# Fitting a minibinder to a bacterial DUF1905 protein

Look first at a tryptophan on a loop of our target, a bacterial DUF1905 domain-containing protein. An 86-residue helical minibinder rests against its broad ring and reaches across neighboring strands. Every structure and binding effect here comes from computation, not measurement.

The target: MAATPCAGHEFSFDAVLENWAEGMDYCAIPVPAEITEELGTKSPVPVLARVNGSEPFQISLFPVGGGRHYIRIKAKVRKEASIRTGDRIKVQITVLERGNVEVPDDLLAALRAEGVLQAFEALPPGKRSFLVRRIDEAARAETRARRVQEGVEAAHERREKLKPVR

The starting binder: NKLPFQTADEAADYVEEYATPAQRQDMRFVTQMNHEDLLDDYEEVADQLPKELKEQAYALKPEKMSNGELRAFIQALMVYIMRMNQ

Computed backbone of the complex, before any changes:
């Protein structure tokens, strides 16, 4: 089991927002090389990030070769922070433990009601994060409720796969 | 009004035919993403499509795709959008 280097550590830096896809919006920022060096890994690093004091968002630092990482800055974040390509922004990141995903209260309650919380926690980290993010990004209550049920269904499916063979 | 690809193989063919060398270099992020980030990027890219095409992209069920399929579709969607906006 590999520990997440520097879990809980915080870093602050300035960066210029770059567009990596001419003709569309696909924005990212470079992480200073000294931070990559301190992290001691060339693998993706999960973080909780803020830009210009935004609401925090979860993302991974992505390796790009040459001992460097980048952070994707999604359109929602750019809109909320009123930033665009070429802007110099202030970035704060906190390193997360790999596979650590905060479960929203309504999903947690639904998982407990169905007795499948432990099975949900046994899902692959990427799938857990995907399910949670879809819930968090739902604008309408009806859509959110449906996505909560999708998370519960995924947990039931996982539980069935984990049952001992008779 | 339809996406020009509905399978990962068709998406890969679309990228092969239409992506410039510079675009392929710029899309190399996708090769380094884990599953969570690939799903996230799929939605980010698909959300830039007009409503009808966005619905088609989600009808492909990205939550059921492998990493290889996600990579192929993300790149194809990016190339499609970049060409649409020329």
């Amino acid at each position: 089991m590999a520990a997440t280097p520097c879990a809980g550590h915080e870093f602050s830096f300035d960066a210029v927002l770059e567009n990596w896809a001419e003709g569309m919006d696909y924005c990212a920022i470079p992480v200073p090389a000294e931070i990559t060096e301190e992290l001691g890994t060339k693998s993706p690093v999960p973080v909780l990030a803020r830009v210009n004091g935004s609401e925090p968002f979860q993302i991974s630092l992505f390796p790009v070769g040459g001992g460097r990482h980048y952070i994707r800055i999604k359109a929602k974040v750019r809109k909320e922070a009123s930033i665009r390509t070429g802007d110099r922004i202030k970035v704060q990141i906190t390193v997360l433990e790999r596979g650590n995903v905060e479960v929203p209260d309504d999903l947690l309650a639904a998982l407990r009601a169905e007795g499948v919380l432990q099975a949900f926690e046994a899902l692959p980290p990427g799938k857990r994060s995907f399910l949670v993010r879809r819930i968090d990004e739902a604008a309408r209550a009806e859509t959110r409720a449906r996505r909560v049920q999708e998370g519960v269904e995924a947990a039931h499916e996982r539980r069935e796969k984990l049952k001992p063979v008779r | 009004n339809k996406l020009p690809f509905q399978t990962a193989d068709e998406a890969a063919d679309y990228v092969e035919e239409y992506a410039t060398p510079a675009q392929r270099q710029d899309m190399r992020f996708v090769t380094q993403m884990n599953h969570e980030d690939l799903l996230d990027d799929y939605e980010e890219v698909a959300d830039q499509l007009p409503k009808e095409l966005k619905e088609q992209a989600y009808a492909l069920k990205p939550e059921k795709m492998s990493n290889g399929e996600l990579r192929a579709f993300i790149q194809a969607l990016m190339v499609y959008i970049m060409r649409m906006n020329q």

Edits are always in the binder, and each mutant is compared with its parent, the best design so far.

## The tryptophan and its surroundings

We begin with Phe29Glu/Glu44Trp, which the calculation strongly disfavors. The parent's Phe29 nestles against target Trp20, Ala28, Val64 and Arg72, while its Glu44 forms salt bridges with target Arg72 and Arg78. The mutant cannot be placed reliably, so lost packing and charge pairing are only inferred causes.

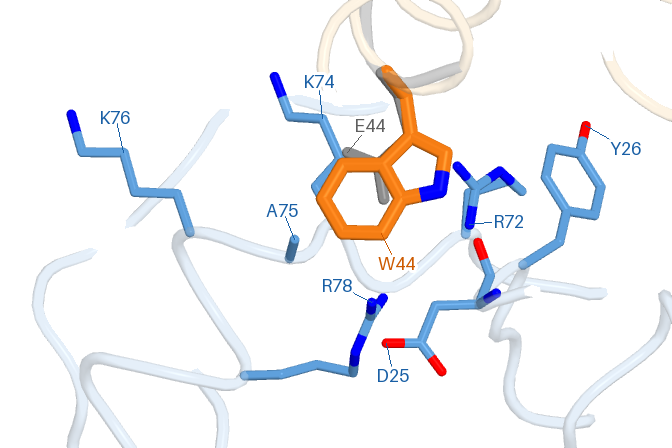
Glu44Trp overlaid on the parent's pose, old side chain gray and new orange, with target residues including Arg72 and Arg78 in blue. In every panel, a dashed line is a polar contact in that particular model; some don't hold up in repeat predictions, and the text doesn't count them.

Ala22Glu/Gln25Arg is predicted to be very helpful and becomes the parent. Neither position had a lasting target contact, and now Arg25 merely grazes target Trp20. Elsewhere, binder Arg28, Gln32 and Gly68 gain contacts with target Val64, Phe62 and Asp136, respectively, so the benefit may be indirect.

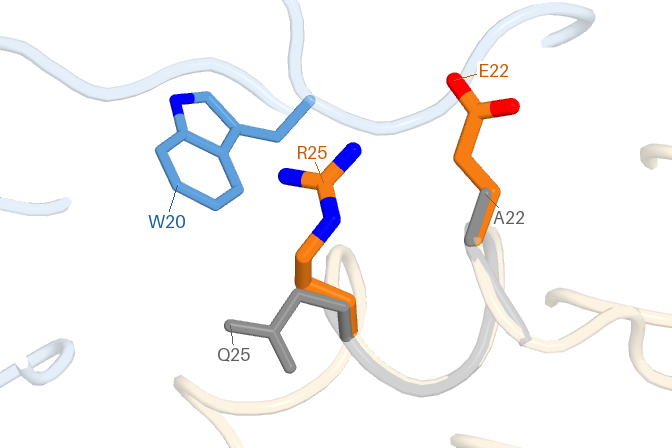
Ala22Glu/Gln25Arg with target Trp20, the old binder overlaid on the new pose.

The calculation disfavors Arg25Lys/Met82Ile. Lysine keeps the charge but loses the touch on target Trp20. Ile82 retains target Met24 while trading Ala21 and Glu22 for Gly23; perhaps a branched side chain follows this loop less well.

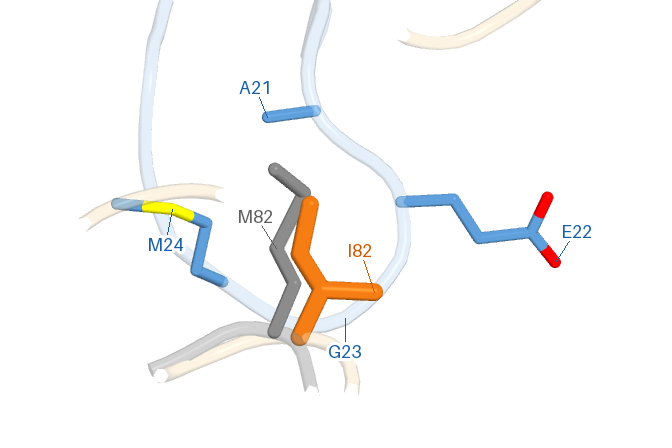
Met82Ile beside target Ala21 through Met24.

Arg25Trp/Phe29Asn is predicted to be very harmful. Trp25 loses target Trp20, and the binder shifts. Small, polar Asn29 still reaches target Trp20 and Val64 but gives up the rest of phenylalanine's pocket, including Phe62 and Tyr70.

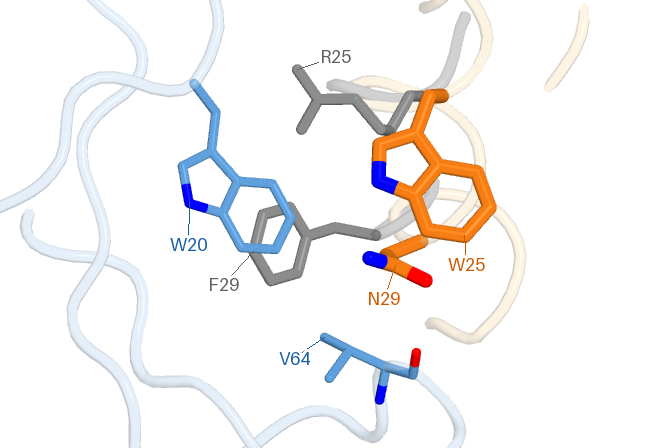
Arg25Trp/Phe29Asn with target Trp20 and Val64, the old binder overlaid on the new pose.

Now take Met33Trp/Gln48His, strongly disfavored by the calculation. Met33 lay against target Phe62 and Arg72; the bulkier tryptophan meets Pro44, Arg133 and Glu137 instead, and binder Phe29 loses some packing. His48 preserves most of glutamine's contacts, making position 33 the likelier cause.

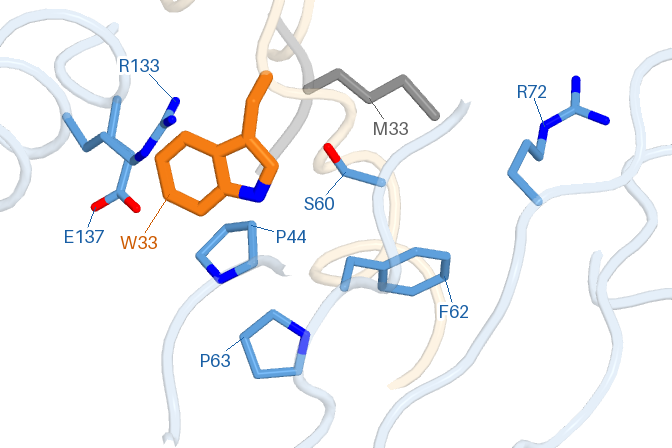
Met33Trp among target Pro44, Phe62, Arg72, Arg133 and Glu137.

## The flanking loops and central strands

For Ala12Glu/Glu16Asp, the predicted effect is harmful. Position 12 loses its light touch on target Ala139 and Arg140, and the binder moves. Asp16 lacks glutamate's salt bridge to target Arg140, plausibly because it is one carbon shorter.

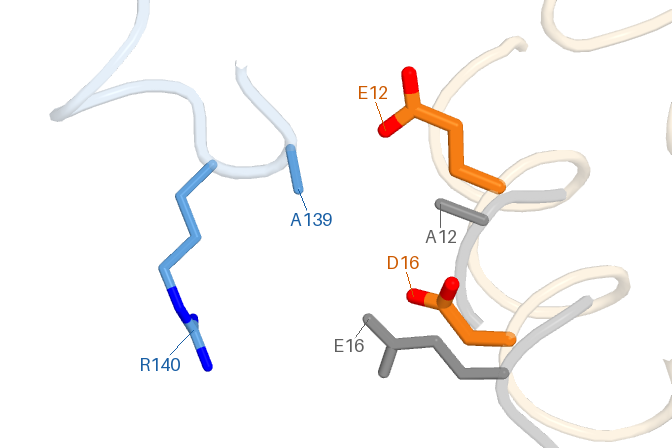
Ala12Glu/Glu16Asp near target Ala139 and Arg140.

Phe29Ile/Gln32Tyr is disfavored by the calculation. Tyr32 keeps glutamine's packing against target Pro44, Phe62 and Pro63. Ile29 holds target Trp20, Phe62 and Arg72 but loses Tyr26, Ala28, Val64 and Tyr70, suggesting that hydrophobicity alone cannot replace the ring's reach.

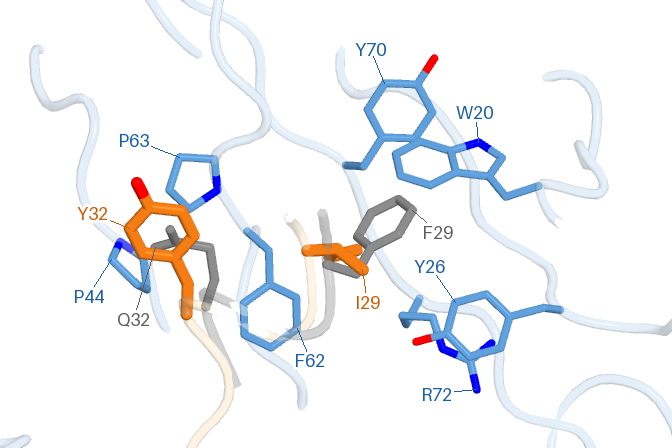
Phe29Ile/Gln32Tyr with target Trp20, Pro44, Phe62 and Arg72, the old binder overlaid on the new pose.

With Arg25Val/Met82Lys, we get a mutant predicted to be very harmful. Val25 no longer reaches target Trp20. Lys82 forms a salt bridge with target Glu22 but gives up methionine's packing along that loop, so a new charge pair need not mean a better design.

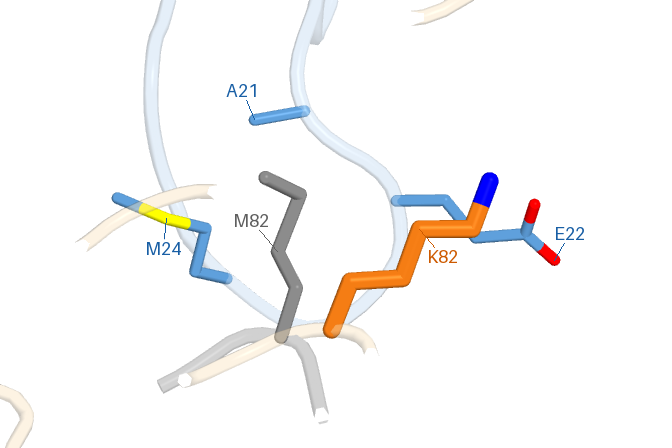
Met82Lys beside target Ala21, Glu22 and Met24.

The calculation strongly disfavors Asp26Glu/Gly68Met. Binder Asp26 rested on target Trp20, which the longer glutamate only brushes. Met68 loses glycine's backbone hydrogen bond to target Asp136, and the binder shifts, possibly because a long side chain prevents close approach.

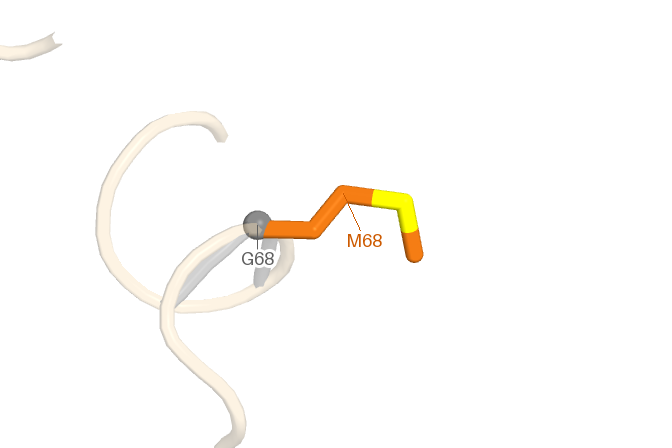
Gly68Met, the old binder overlaid on the new pose, with no target residue near enough to draw.

Arg28Val/Leu77Met is strongly favored by the calculation, and we carry both edits forward. Val28 keeps a nonpolar contact with target Val64, dropping arginine's hydrogen bond to that backbone and its contact with Trp20. Position 77 has no lasting target contact either way. Binder Asp26 gains packing against target Ala21, and binder Asp40 a salt bridge to target Lys76. These may contribute, since the edited residues' own contacts do not explain the gain.

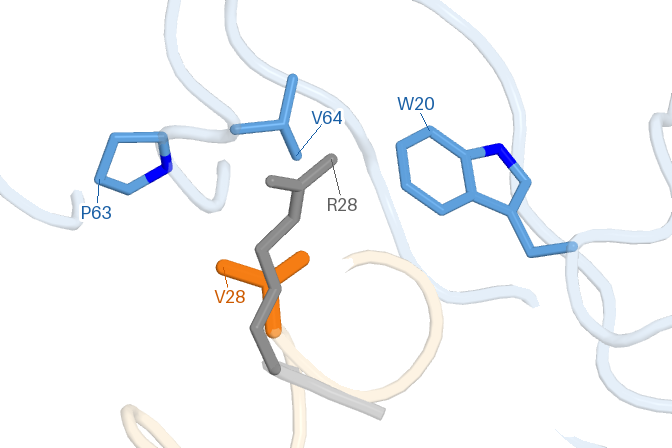
Arg28Val with target Trp20, Pro63 and Val64.

What about Val45Tyr/Ile81Leu? It is predicted to be very harmful. Both original side chains touch target Met24, and Val45 also meets target Tyr26. Tyrosine may overcrowd this spot, but there is no dependable model of the mutant complex to check.

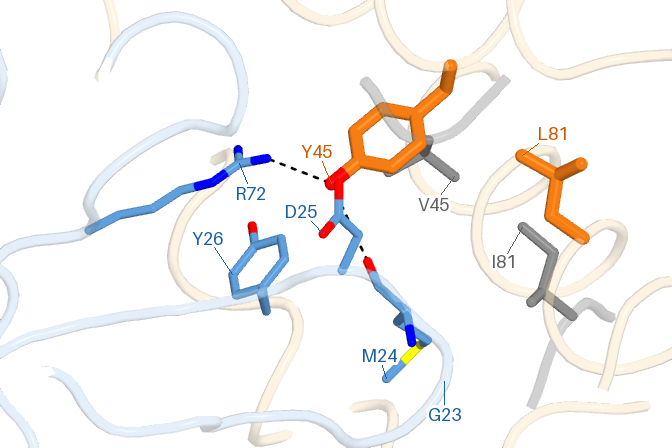
Val45Tyr/Ile81Leu around target Met24 and Tyr26.

Ala8Arg/Val28Lys is heavily disfavored by the calculation. Ala8 grazed target Ala139 and Val28 touched target Val64; neither long, positive replacement finds a stable partner. The binder repositions, and its Gln32 leaves target Phe62.

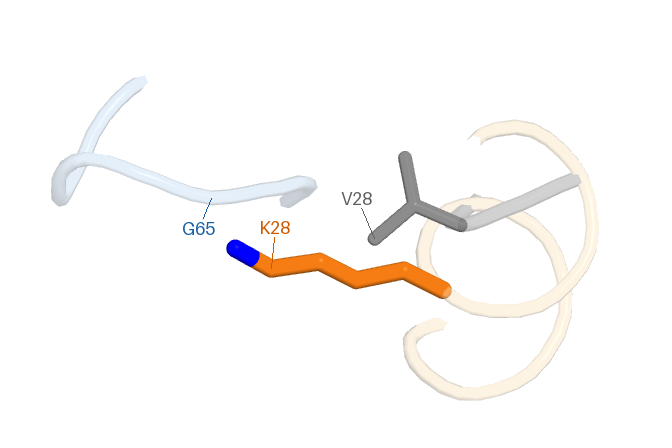
Val28Lys near target Gly65, the old binder overlaid on the new pose.

We turn to Ala8Leu/Phe29Glu, predicted to be highly harmful. Leu8 loses the light contact with target Ala139, and in the shifted complex Glu29 retains only target Val64. A carboxylate is probably a poor match for the largely nonpolar pocket that phenylalanine filled.

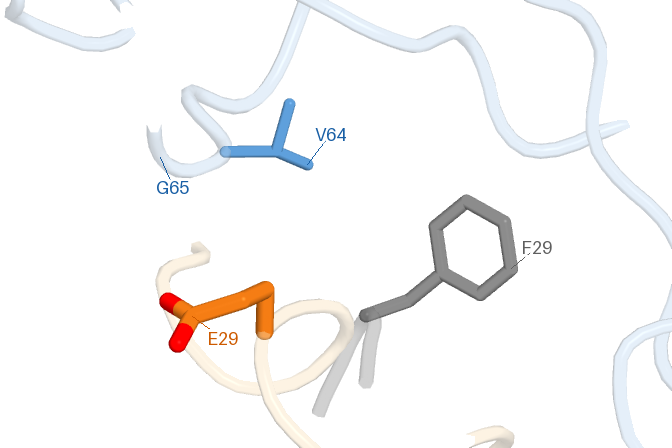
Phe29Glu near target Val64 and Gly65, the old binder overlaid on the new pose.

## The basic patch and the methionine loop

The calculation strongly disfavors Arg25Glu/Asp37Thr. Glu25 reverses the charge and loses target Trp20. Neutral Thr37 cannot keep aspartate's salt bridge to target Lys74 and lies against target Phe62 as the binder shifts. Either loss could matter.

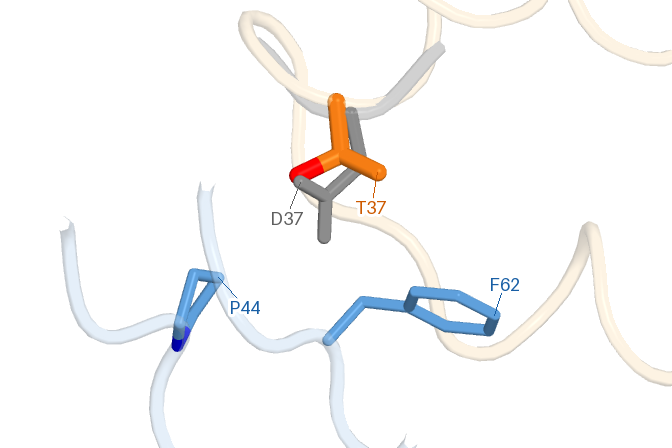
Asp37Thr with target Pro44 and Phe62, the old binder overlaid on the new pose.

Gly68Ala/Met82Gln is predicted to be harmless, with no clear gain, so the parent stays. Where glycine skimmed the target, small Ala68 makes a backbone hydrogen bond with target Asp136. Gln82, unbranched near the backbone and neutral like methionine, keeps target Ala21 and Met24 and adds a hydrogen bond to the target's Glu22 backbone. Binder Asp13 and Glu16 lose their salt bridges to target Arg140, perhaps offsetting those additions.

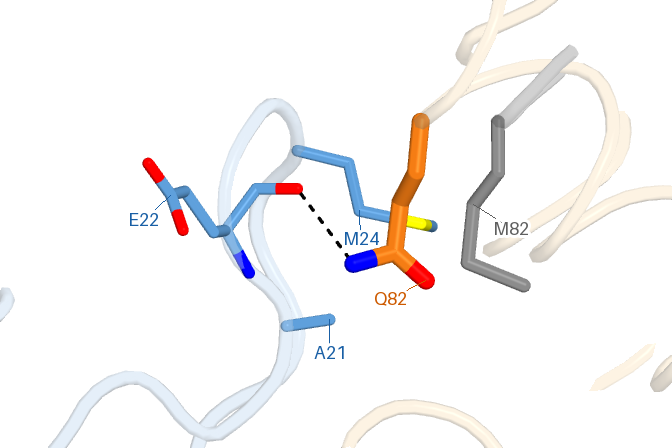
Met82Gln beside target Ala21, Glu22 and Met24.

## The whole interface

The best design overall carries Ala22Glu/Gln25Arg/Arg28Val/Leu77Met. The calculation strongly favors it over the start and models its interface with confidence.

Its sequence: NKLPFQTADEAADYVEEYATPEQRRDMVFVTQMNHEDLLDDYEEVADQLPKELKEQAYALKPEKMSNGELRAFIQAMMVYIMRMNQ

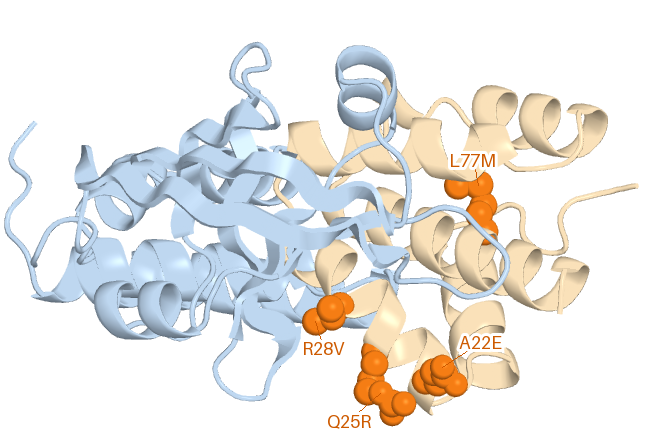
The final complex, target pale blue and binder pale orange, with side chains changed from the start as orange spheres.

So what does this target want? Because edits came in pairs, preferences at single positions remain inferences. At the center, the predictions favor binder Phe29 against target Trp20, Phe62, Val64 and Tyr70; every mutant replacing it fares worse. Around it they favor Val28, flexible Met33, and Arg25, despite that arginine's slight contact.

The favored binder also presents acidic side chains at 37, 40, 41 and 44 to target Arg72, Lys74, Lys76 and Arg78. Its nonpolar Val45, Met78 and Ile81 surround target Met24, with methionine or glutamine at 82, while position 68 stays small near target Asp136.

The predictions argue against smaller or polar residues at binder position 29, lysine at 28 or 82, and extra bulk at 33, 45 or 68.